Mutating an antibody Fv against thymidylate kinase

The target is thymidylate kinase from Clavibacter michiganensis subsp. michiganensis.

Target sequence: MTGVFITLEGGDGVGKSTQSALLRGWLEDEGHEVVVTREPGGSELGVEIREIVLHRRGHIAPRAEALLYAADRAHHVETVVRPALDRGAVVLQDRYLDSSVAYQGAGRVLDAGEIRELSLWAAQGLLPDLTVLLDLDQAAARVRLDAARTRFDRLESERADFHERVRQAFLGLAGAEPERFLVVDAARPREEIAAAIRTRAQALIAAGASA

Starting Fv, with each chain numbered sequentially: VH: QVQLQESGAELVRPGASVKLSCKASGYTITDHSLNWVKQRPGQGLEWIGNILFLLNTINYNQKFKDKATLTVDKSSNTAYIQLSSPTSEDSAVYYCTRNAGFDSYWGQGTTLTVSA VL: DIQLTQSPALMSASPGEKVTMTCSASSSVLFMYWYQQKPRSSPKPWIYLASNLQSGVPARFSGSGSGTSYSLTISSMEAEDAATYYCQQDNDGRWTFGGGTKLELK

Modelled complex:
Amino acid sequence: MTGVFITLEGGDGVGKSTQSALLRGWLEDEGHEVVVTREPGGSELGVEIREIVLHRRGHIAPRAEALLYAADRAHHVETVVRPALDRGAVVLQDRYLDSSVAYQGAGRVLDAGEIRELSLWAAQGLLPDLTVLLDLDQAAARVRLDAARTRFDRLESERADFHERVRQAFLGLAGAEPERFLVVDAARPREEIAAAIRTRAQALIAAGASA
Amino acid sequence: QVQLQESGAELVRPGASVKLSCKASGYTITDHSLNWVKQRPGQGLEWIGNILFLLNTINYNQKFKDKATLTVDKSSNTAYIQLSSPTSEDSAVYYCTRNAGFDSYWGQGTTLTVSA
Amino acid sequence: DIQLTQSPALMSASPGEKVTMTCSASSSVLFMYWYQQKPRSSPKPWIYLASNLQSGVPARFSGSGSGTSYSLTISSMEAEDAATYYCQQDNDGRWTFGGGTKLELK
């Protein structure tokens, strides 16, 4: 029986790691094998790619950056995600192709359609069974970060517009594929969010078991 | 400052192949997708095709597959559209444009007139 | 391919009136864009990703919609808003344009 592929999407600070941990705990208590992973950096090669894209000094051409993320995805899907799904595991993944479209397309002004096609090619067509979008408006996200006393530089002004473009891109993707997405208000209590996610995950696992 | 500068107006005879240019300044032309759009007088916009440099593909609207050829010359930072066997139906303004979305830029358009 | 149908093809509005035009798609659209075009000018990017205003676009403009149904709204018509508006989709790098809505000042 094929496993279940669940991705979590949204901006920084919206609670993806918290919800992933809660869902993992529940799934393991129910007896499921759970693989928790992320992109970039979900494989040994991916860790090296992550270091290059996040920590390399100097300019990285936009095409090269996009291709590095696609290379990470291609290897991660082939060596981590698909093998886990083939053995019936539930894969919980922090970011996937929807992040590439939102951040690289809307945020970095690359062609969103082109980025999506590149991502699907890299993943050999693999889409999640469920994508959980944790949505938090940009103003509320800023308040959370300011309360945590995080220091921000000149990019914060440009960052505000960037993050709103990214947020709207995620919402647009969810609207186009309403059956694949579960959009949750990240400002709600985390236990309430976790319950909504668990209900959808449980339905997917039950449907897969009867097929 | 990003700009797309298209070639000047062209008047051609039917059947005489024509090549229109789109020169990018302020960025490297192969860093972003490039699309071509046709607009006949008093009519709407029609997508001709594009070069997707990231995917390394050239795509055409089926209507223009046997009409248009899209190329790029990296050394001159210039894209081209070549129209084979022009007819009066090809008389139009031709636009080059970079990306859709936040940082979309359009050339000023090149008017092509195919004389009867 | 995805076909976009804009309605109405032609409309008029007096200064101060609310204007709404629509763009319907034959199948779901992921990435919807709007352009403003005035006579003898190239199209200007106006709204990206359905609802985000391009830099310099007046706040009286808004975009909305998802899936197969999209709209552009002007909260209070001004003379400079008279133009033709086009919707455009880009799901996979292959573009389609709507037929346009010509908005005239009454």
């Amino acid at each position: 029986m094929t496993g279940v592929f669940i991705t979590l999407e949204g901006g920084d600070g919206v609670g993806k790691s918290t919800q992933s941990a809660l869902l993992r705990g529940w799934l393991e208590d129910e007896g499921h094998e759970v693989v928790v992973t992320r992109e970039p950096g979900g494989s040994e090669l991916g860790v090296e790619i992550r270091e290059i894209v996040l920590h390399r000094r100097g300019h990285i051409a936009p095409r090269a950056e996009a291709l590095l993320y696609a290379a990470d995805r291609a290897h991660h899907v082939e060596t981590v995600v698909r093998p886990a799904l083939d053995r019936g595991a539930v894969v919980l993944q922090d970011r996937y192709l929807d992040s590439s479209v939102a951040y690289q397309g809307a945020g970095r002004v690359l062609d969103a359609g082109e980025i999506r096609e590149l991502s699907l090619w890299a993943a050999q067509g693999l889409l999640p069974d469920l994508t959980v979008l944790l949505d938090l408006d940009q103003a509320a996200a800023r308040v959370r970060l300011d309360a945590a006393r995080t220091r921000f530089d000149r990019l914060e002004s440009e960052r505000a517009d960037f993050h709103e473009r990214v947020r709207q891109a995620f919402l647009g993707l969810a609207g186009a594929e309403p059956e694949r997405f579960l959009v949750v208000d990240a400002a709600r209590p985390r236990e309430e969010i976790a319950a909504a996610i668990r209900t959808r995950a449980q339905a997917l696992i039950a449907a897969g078991a009867s097929a | 400052q990003v700009q797309l500068q298209e070639s000047g107006a062209e008047l051609v005879r039917p059947g005489a192949s024509v090549k229109l240019s789109c020169k990018a300044s302020g960025y490297t032309i192969t860093d972003h997708s490039l699309n071509w759009v046709k607009q006949r007088p008093g009519q709407g916009l029609e997508w001709i095709g594009n070069i997707l440099f990231l995917l390394n593909t050239i795509n055409y609207n089926q209507k223009f597959k046997d009409k248009a050829t899209l190329t790029v010359d990296k050394s001159s930072n210039t894209a081209y559209i070549q129209l084979s066997s022009p007819t009066s139906e090809d008389s139009a303004v031709y636009y080059c444009t970079r990306n859709a979305g936040f940082d979309s830029y359009w050339g000023q358009g090149t008017t092509l007139t195919v004389s009867a | 391919d995805i076909q976009l149908t804009q309605s109405p093809a032609l409309m008029s509005a007096s200064p101060g009136e609310k204007v709404t035009m629509t763009c319907s798609a034959s199948s779901s659209v992921l990435f919807m864009y709007w352009y403003q075009q005035k006579p003898r000018s190239s199209p200007k990017p106006w709204i990206y990703l359905a609802s985000n205003l391009q830099s310099g676009v007046p706040a009286r403009f808004s975009g909305s919609g998802s899936g197969t149904s999209y709209s552009l709204t002007i909260s209070s018509m001004e003379a400079e808003d008279a133009a033709t508006y086009y919707c455009q989709q880009d799901n996979d790098g292959r573009w389609t344009f709507g037929g346009g809505t010509k908005l005239e000042l009454k």

All structures and binding outcomes here are computer predictions, not measurements.

Trial 1 makes three mutations, H:L54K, H:F102Y and L:N91Q (H: and L: mark the binder's heavy and light chains, and unprefixed residues are the target's). H:Leu54 in CDR-H2 lies against Arg63, Ala66, Leu67, Glu114 and Leu118, and its backbone hydrogen-bonds to Glu114. H:Phe102 in CDR-H3 contacts Val109 and Arg165, while L:Asn91 in CDR-L3 grazes Gly113 and Arg116. Predicted binding is weaker, and the starting design remains the parent sequence. The variant cannot be placed reliably on the target. A lysine among leucines and beside an arginine is a plausible cause, but the three mutations are not separated.

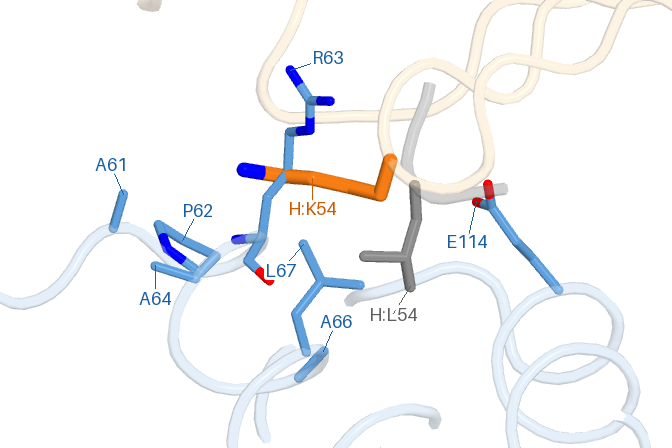
H:L54K overlaid on the parent's pose near Arg63, Ala66, Leu67 and Glu114, with the old side chain gray, the new one orange and target residues blue. The close-ups each come from a single predicted structure, whose polar contacts are dashed; the description keeps to bonds found in a majority of the models.

Trial 2 is L:L49F in CDR-L2, where the leucine touches Ala169. Computed binding goes up, and the variant becomes the parent sequence. The phenylalanine keeps Ala169 and also reaches Ala106 and Ala112, although H:His32 loses its hydrogen bond to the Val109 backbone. Small alanine side chains leave room on a nonpolar surface, which the larger ring probably covers better.

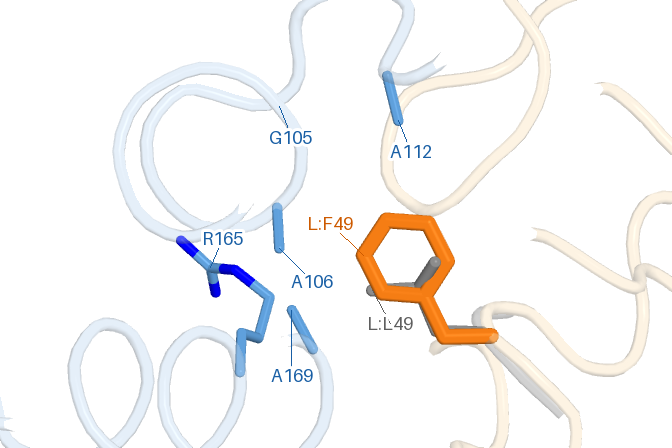
L:L49F with Ala106, Ala112, Arg165 and Ala169.

Trial 3 tests L:G93L in CDR-L3. The glycine makes only light contact with Asp111, Gly113 and Glu114. Predicted binding is much weaker, so the mutation is dropped. There is no dependable model of the complex, but a branched, nonpolar side chain may be a poor match for this tight, acidic spot.

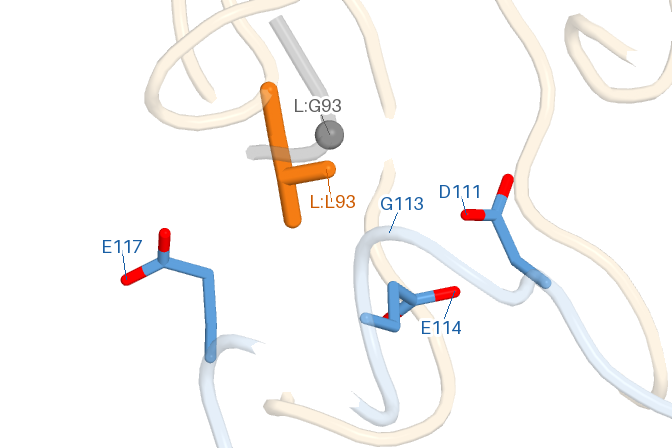
L:G93L with Asp111, Gly113, Glu114 and Glu117.

Trial 4 combines H:S33N, H:L55N and L:G93R. H:Ser33 in CDR-H1 hydrogen-bonds to Asp111. H:Leu55 in CDR-H2 rests on Glu114, Glu117 and Leu118, with a backbone hydrogen bond to Glu114, and L:Gly93 sits as before. Computed binding goes down sharply, and none of the three is kept. The binding mode is too uncertain to read. Arginine would seem to suit the nearby acids, but its bulk, the loss of leucine's nonpolar contact or the change at H:Ser33 could each outweigh that.

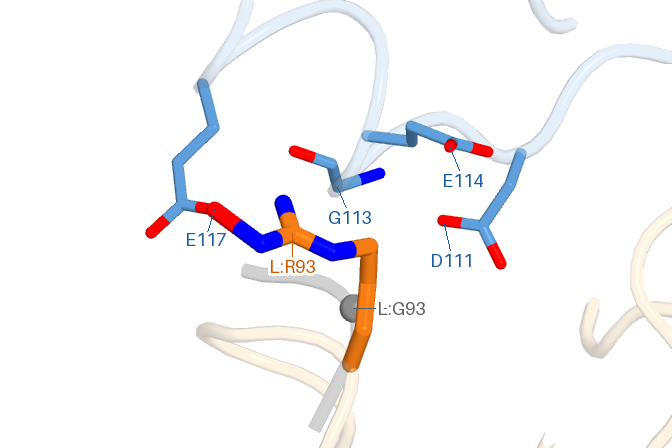
L:G93R with Asp111, Gly113, Glu114 and Glu117.

Trial 5 makes H:F53P in CDR-H2, where the phenylalanine hydrogen-bonds to Arg63 and Glu114 through its backbone. Predicted binding is about the same, and the parent sequence stands. Proline only brushes those residues. Elsewhere L:Phe31 gains contact with Arg116, while H:Leu54 loses Leu118 and L:Tyr48 loses Arg165. The ring at position 53 seems to contribute little, and the lost hydrogen bonds are either minor or offset.

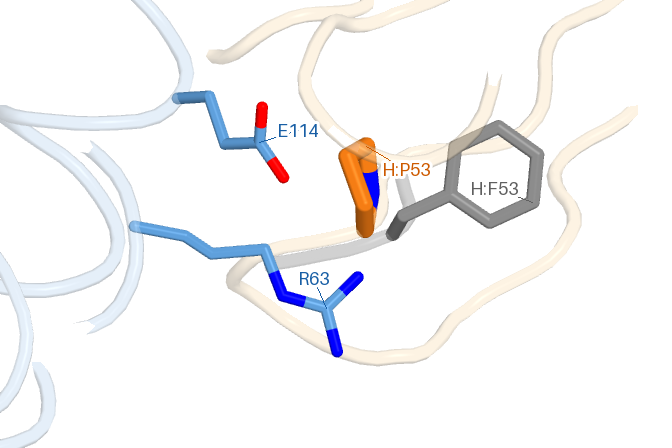
H:F53P with Arg63 and Glu114.

Trial 6 is L:F49H, replacing the ring that covers Ala106, Ala112 and Ala169. The result is far weaker predicted binding, and phenylalanine stays. No trustworthy pose emerges. Histidine is also aromatic, but it is smaller and polar, and alanine side chains offer its nitrogens no partners. With leucine workable and phenylalanine preferred, the site appears to need nonpolar bulk.

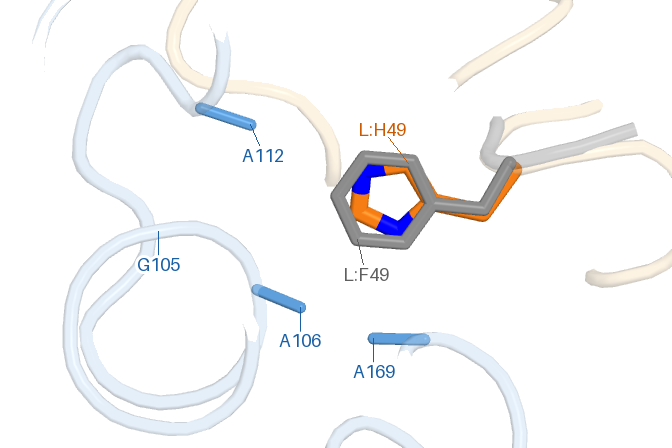
L:F49H with Gly105, Ala106, Ala112 and Ala169.

Trial 7 brings together H:T30W, H:L54W and L:D90K. H:Thr30 in CDR-H1 makes a backbone hydrogen bond to Arg63. H:Leu54 contacts Arg63, Leu67, Glu114 and Leu118, and L:Asp90 in CDR-L3 lies close to the like-charged Asp111. Computed binding goes down a long way, and the set is discarded. The Fv has no well-defined position on the target. Two tryptophans may crowd the area around Arg63, which would mask any benefit from the charge reversal.

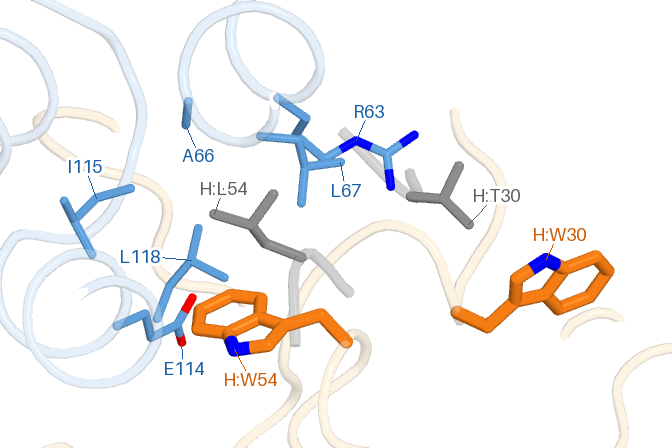
H:L54W and H:T30W with Arg63, Leu67, Glu114 and Leu118.

Trial 8 tries L:G93N, again at the glycine that skims Asp111, Gly113 and Glu114. Predicted binding is essentially unchanged, so the parent sequence keeps glycine. The asparagine sits against Gly113 and hydrogen-bonds to Glu117 and to the backbones of Gly113 and Glu114. H:His32 gains contact with Val109, and L:Asp92 is no longer close to Glu117, but H:Leu54 loses Leu67 and L:Tyr48 loses Arg165. Asparagine is near leucine in size, so its polarity is probably why it is tolerated. Its new bonds may only repay the cost of displacing water.

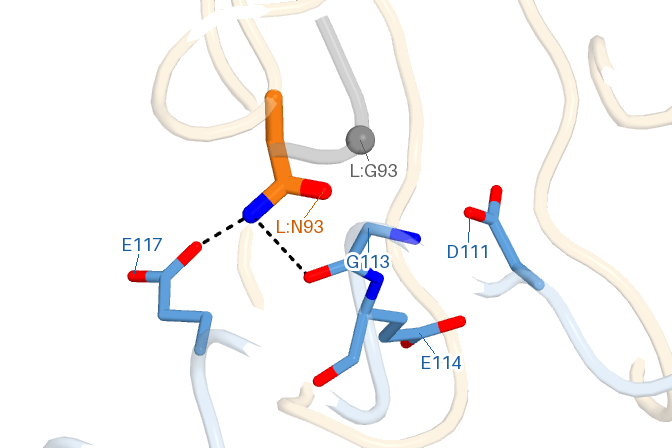
L:G93N with Asp111, Gly113, Glu114 and Glu117.

Trial 9 is H:L52S in CDR-H2, where the leucine leans on Glu114. Predicted binding is stronger, and the serine is carried forward. It hydrogen-bonds to Glu114, as H:Ser33 and H:Asn50 now do, and H:Leu54 reaches Ile115. In exchange, H:Ser33 gives up Asp111, and the backbone bonds from H:Thr30 to Arg63 and from H:Leu54 to Glu114 disappear. The likely gain is that a carboxylate once pressed against a leucine now has room to settle among polar donors.

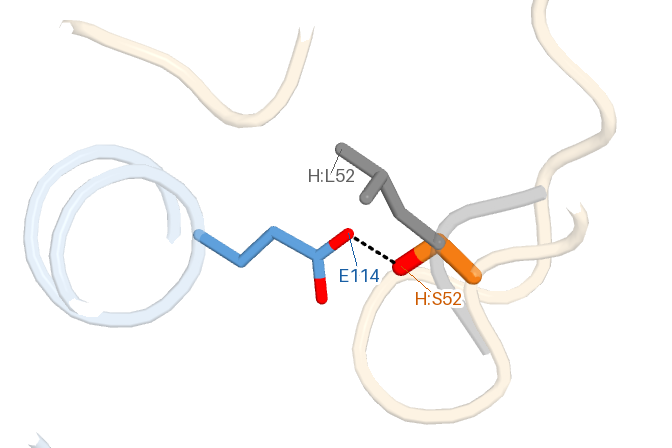
H:L52S with Glu114.

Trial 10 pairs H:H32S in CDR-H1 with H:A100P in CDR-H3. In the current parent's model, the histidine touches Val109 and hydrogen-bonds to its backbone, and the alanine is at the edge of contact with Asp111. Computed binding goes up, and both mutations join the parent sequence. The serine only grazes Val109, but the proline and its neighbor H:Asn99 now rest against Asp111. Proline may stiffen CDR-H3 while the smaller serine lets it approach this target loop, though neither mutation can be credited alone.

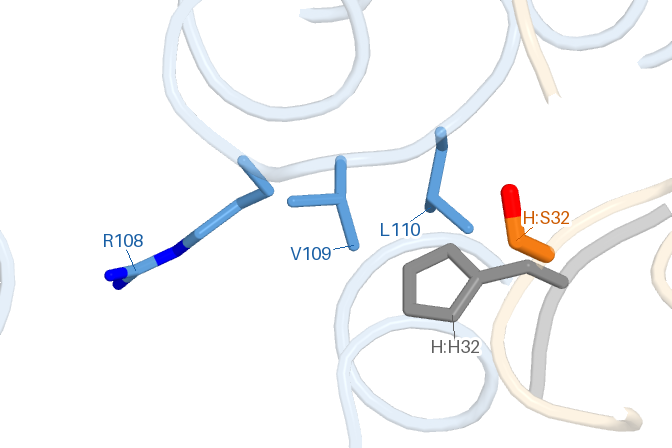
H:H32S with Arg108, Val109 and Leu110.

Trial 11 makes H:L55F and L:F31S. H:Leu55 contacts Glu114 and Leu118, and L:Phe31 in CDR-L1 lies among Val101, Ala112, Gly113 and Leu173. Predicted binding is much weaker, and the pair is set aside. The complex is not modelled with any certainty. Serine would leave a broad nonpolar patch uncovered, which makes L:F31S the likelier cause, although this trial does not isolate it.

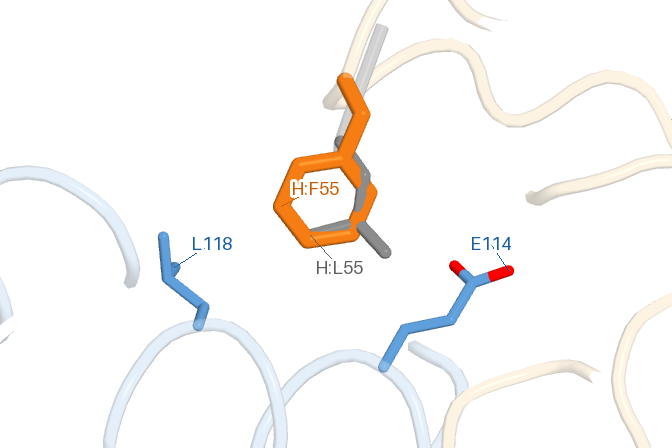
H:L55F overlaid on the parent's pose, with Glu114 and Leu118.

Trial 12 tests L:D92N in CDR-L3. The aspartate touches Glu117, putting two negative charges side by side. Computed binding goes down, and the aspartate is retained. The asparagine keeps the contact and hydrogen-bonds to Glu117, which looks favorable, so the contacts do not explain the result.

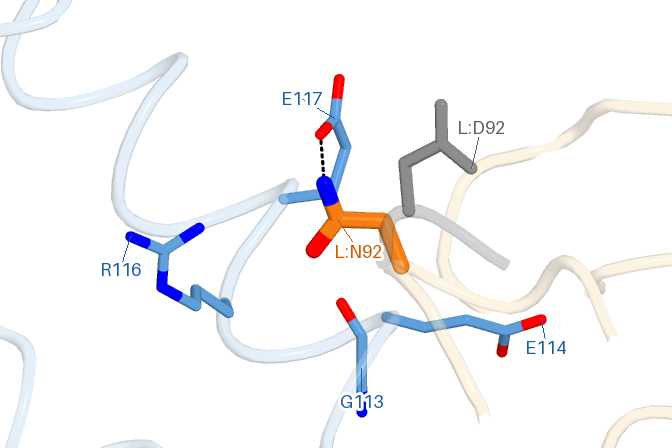
L:D92N with Gly113, Glu114, Arg116 and Glu117.

Trial 13 combines H:L55F, L:L30V and L:Y48W. H:Leu55 lies on Glu114 and Leu118, L:Leu30 in CDR-L1 touches Arg116 and Ala176, and the framework residue L:Tyr48 just reaches Arg165. This variant has stronger predicted binding and becomes the parent sequence. H:Phe55 adds Glu117 to its contacts, L:Val30 keeps only Arg116, and L:Trp48 spreads over Ala106, Gln168 and Ala169. L:Phe49 extends to Val101 and Gly172, and L:Asn52 hydrogen-bonds to the Gln168 backbone, while H:Leu54 loses Ile115. Fuller aromatic cover of the alanine-rich surface is a plausible reason, but the credit belongs to the set. H:L55F is evidently tolerable here, which adds to the suspicion of L:F31S in trial 11.

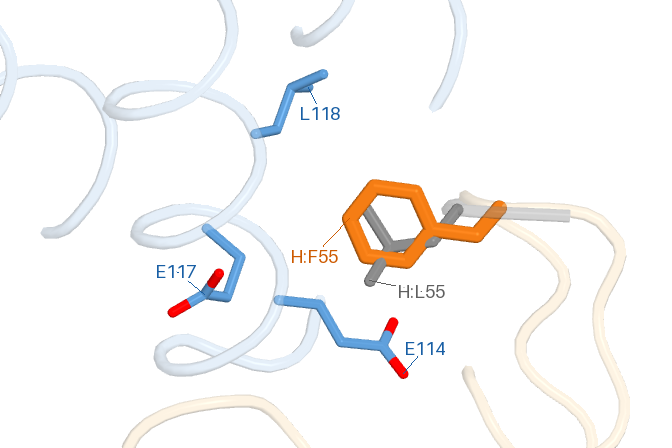
H:L55F with Glu114, Glu117 and Leu118.

Trial 14 applies L:G93L to this newer parent sequence, where the glycine still lightly touches Asp111, Gly113 and Glu114. Predicted binding is weaker, and glycine stays. This time the complex can be modelled, with leucine pressing on Gly113 and Glu114. H:Ser33 switches from Glu114 back to Asp111, and the hydrogen bonds from the H:Phe53 backbone to Arg63 and from H:Asn99 to the Val109 backbone are lost. H:Thr30 regains Arg63 and L:Trp48 reaches Arg165, apparently without making up the difference. Nonpolar bulk here seems to disturb the polar network around Glu114.

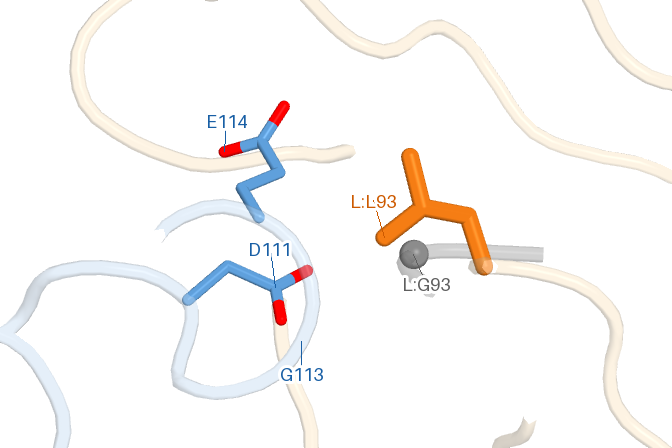
L:G93L with Asp111, Gly113 and Glu114.

The best design is the one from trial 13, with far stronger predicted binding than the start and a confidently modelled interface. It carries H:H32S, H:L52S, H:L55F, H:A100P, L:L30V, L:Y48W and L:L49F.

Final sequence: VH: QVQLQESGAELVRPGASVKLSCKASGYTITDSSLNWVKQRPGQGLEWIGNISFLFNTINYNQKFKDKATLTVDKSSNTAYIQLSSPTSEDSAVYYCTRNPGFDSYWGQGTTLTVSA VL: DIQLTQSPALMSASPGEKVTMTCSASSSVVFMYWYQQKPRSSPKPWIWFASNLQSGVPARFSGSGSGTSYSLTISSMEAEDAATYYCQQDNDGRWTFGGGTKLELK

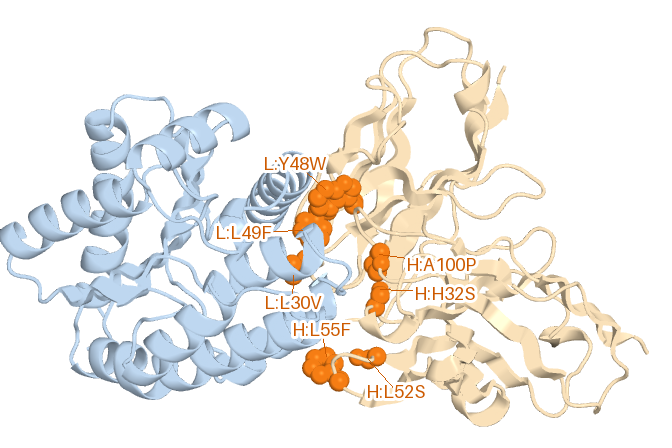
The whole final complex, with the target pale blue, the binder pale orange and side chains that differ from the start as orange spheres.

The predictions favor large, mostly nonpolar rings over the surface formed by Val101, Ala106, Ala112, Ala169 and Leu173, supplied by L:Phe31, L:Trp48 and L:Phe49. Position L:49 gives the clearest evidence, with phenylalanine ahead of leucine and histidine far behind. The helix residue Glu114 is best met by small hydrogen-bond donors, H:Ser52 and H:Ser33, while H:Leu54 and H:Phe55 cover nearby Leu118. The loop from Val109 to Asp111 is held by H:Ser32 and H:Asn99, both of which hydrogen-bond to the Val109 backbone in the final model.

The predictions disfavor leucine at L:93, where glycine or asparagine fits, and neutralizing L:Asp92 to asparagine, despite the neighboring Glu117. Lysine or tryptophan at H:54, asparagine at H:55 and serine at L:31 also look worth avoiding, though each is tested only alongside other mutations.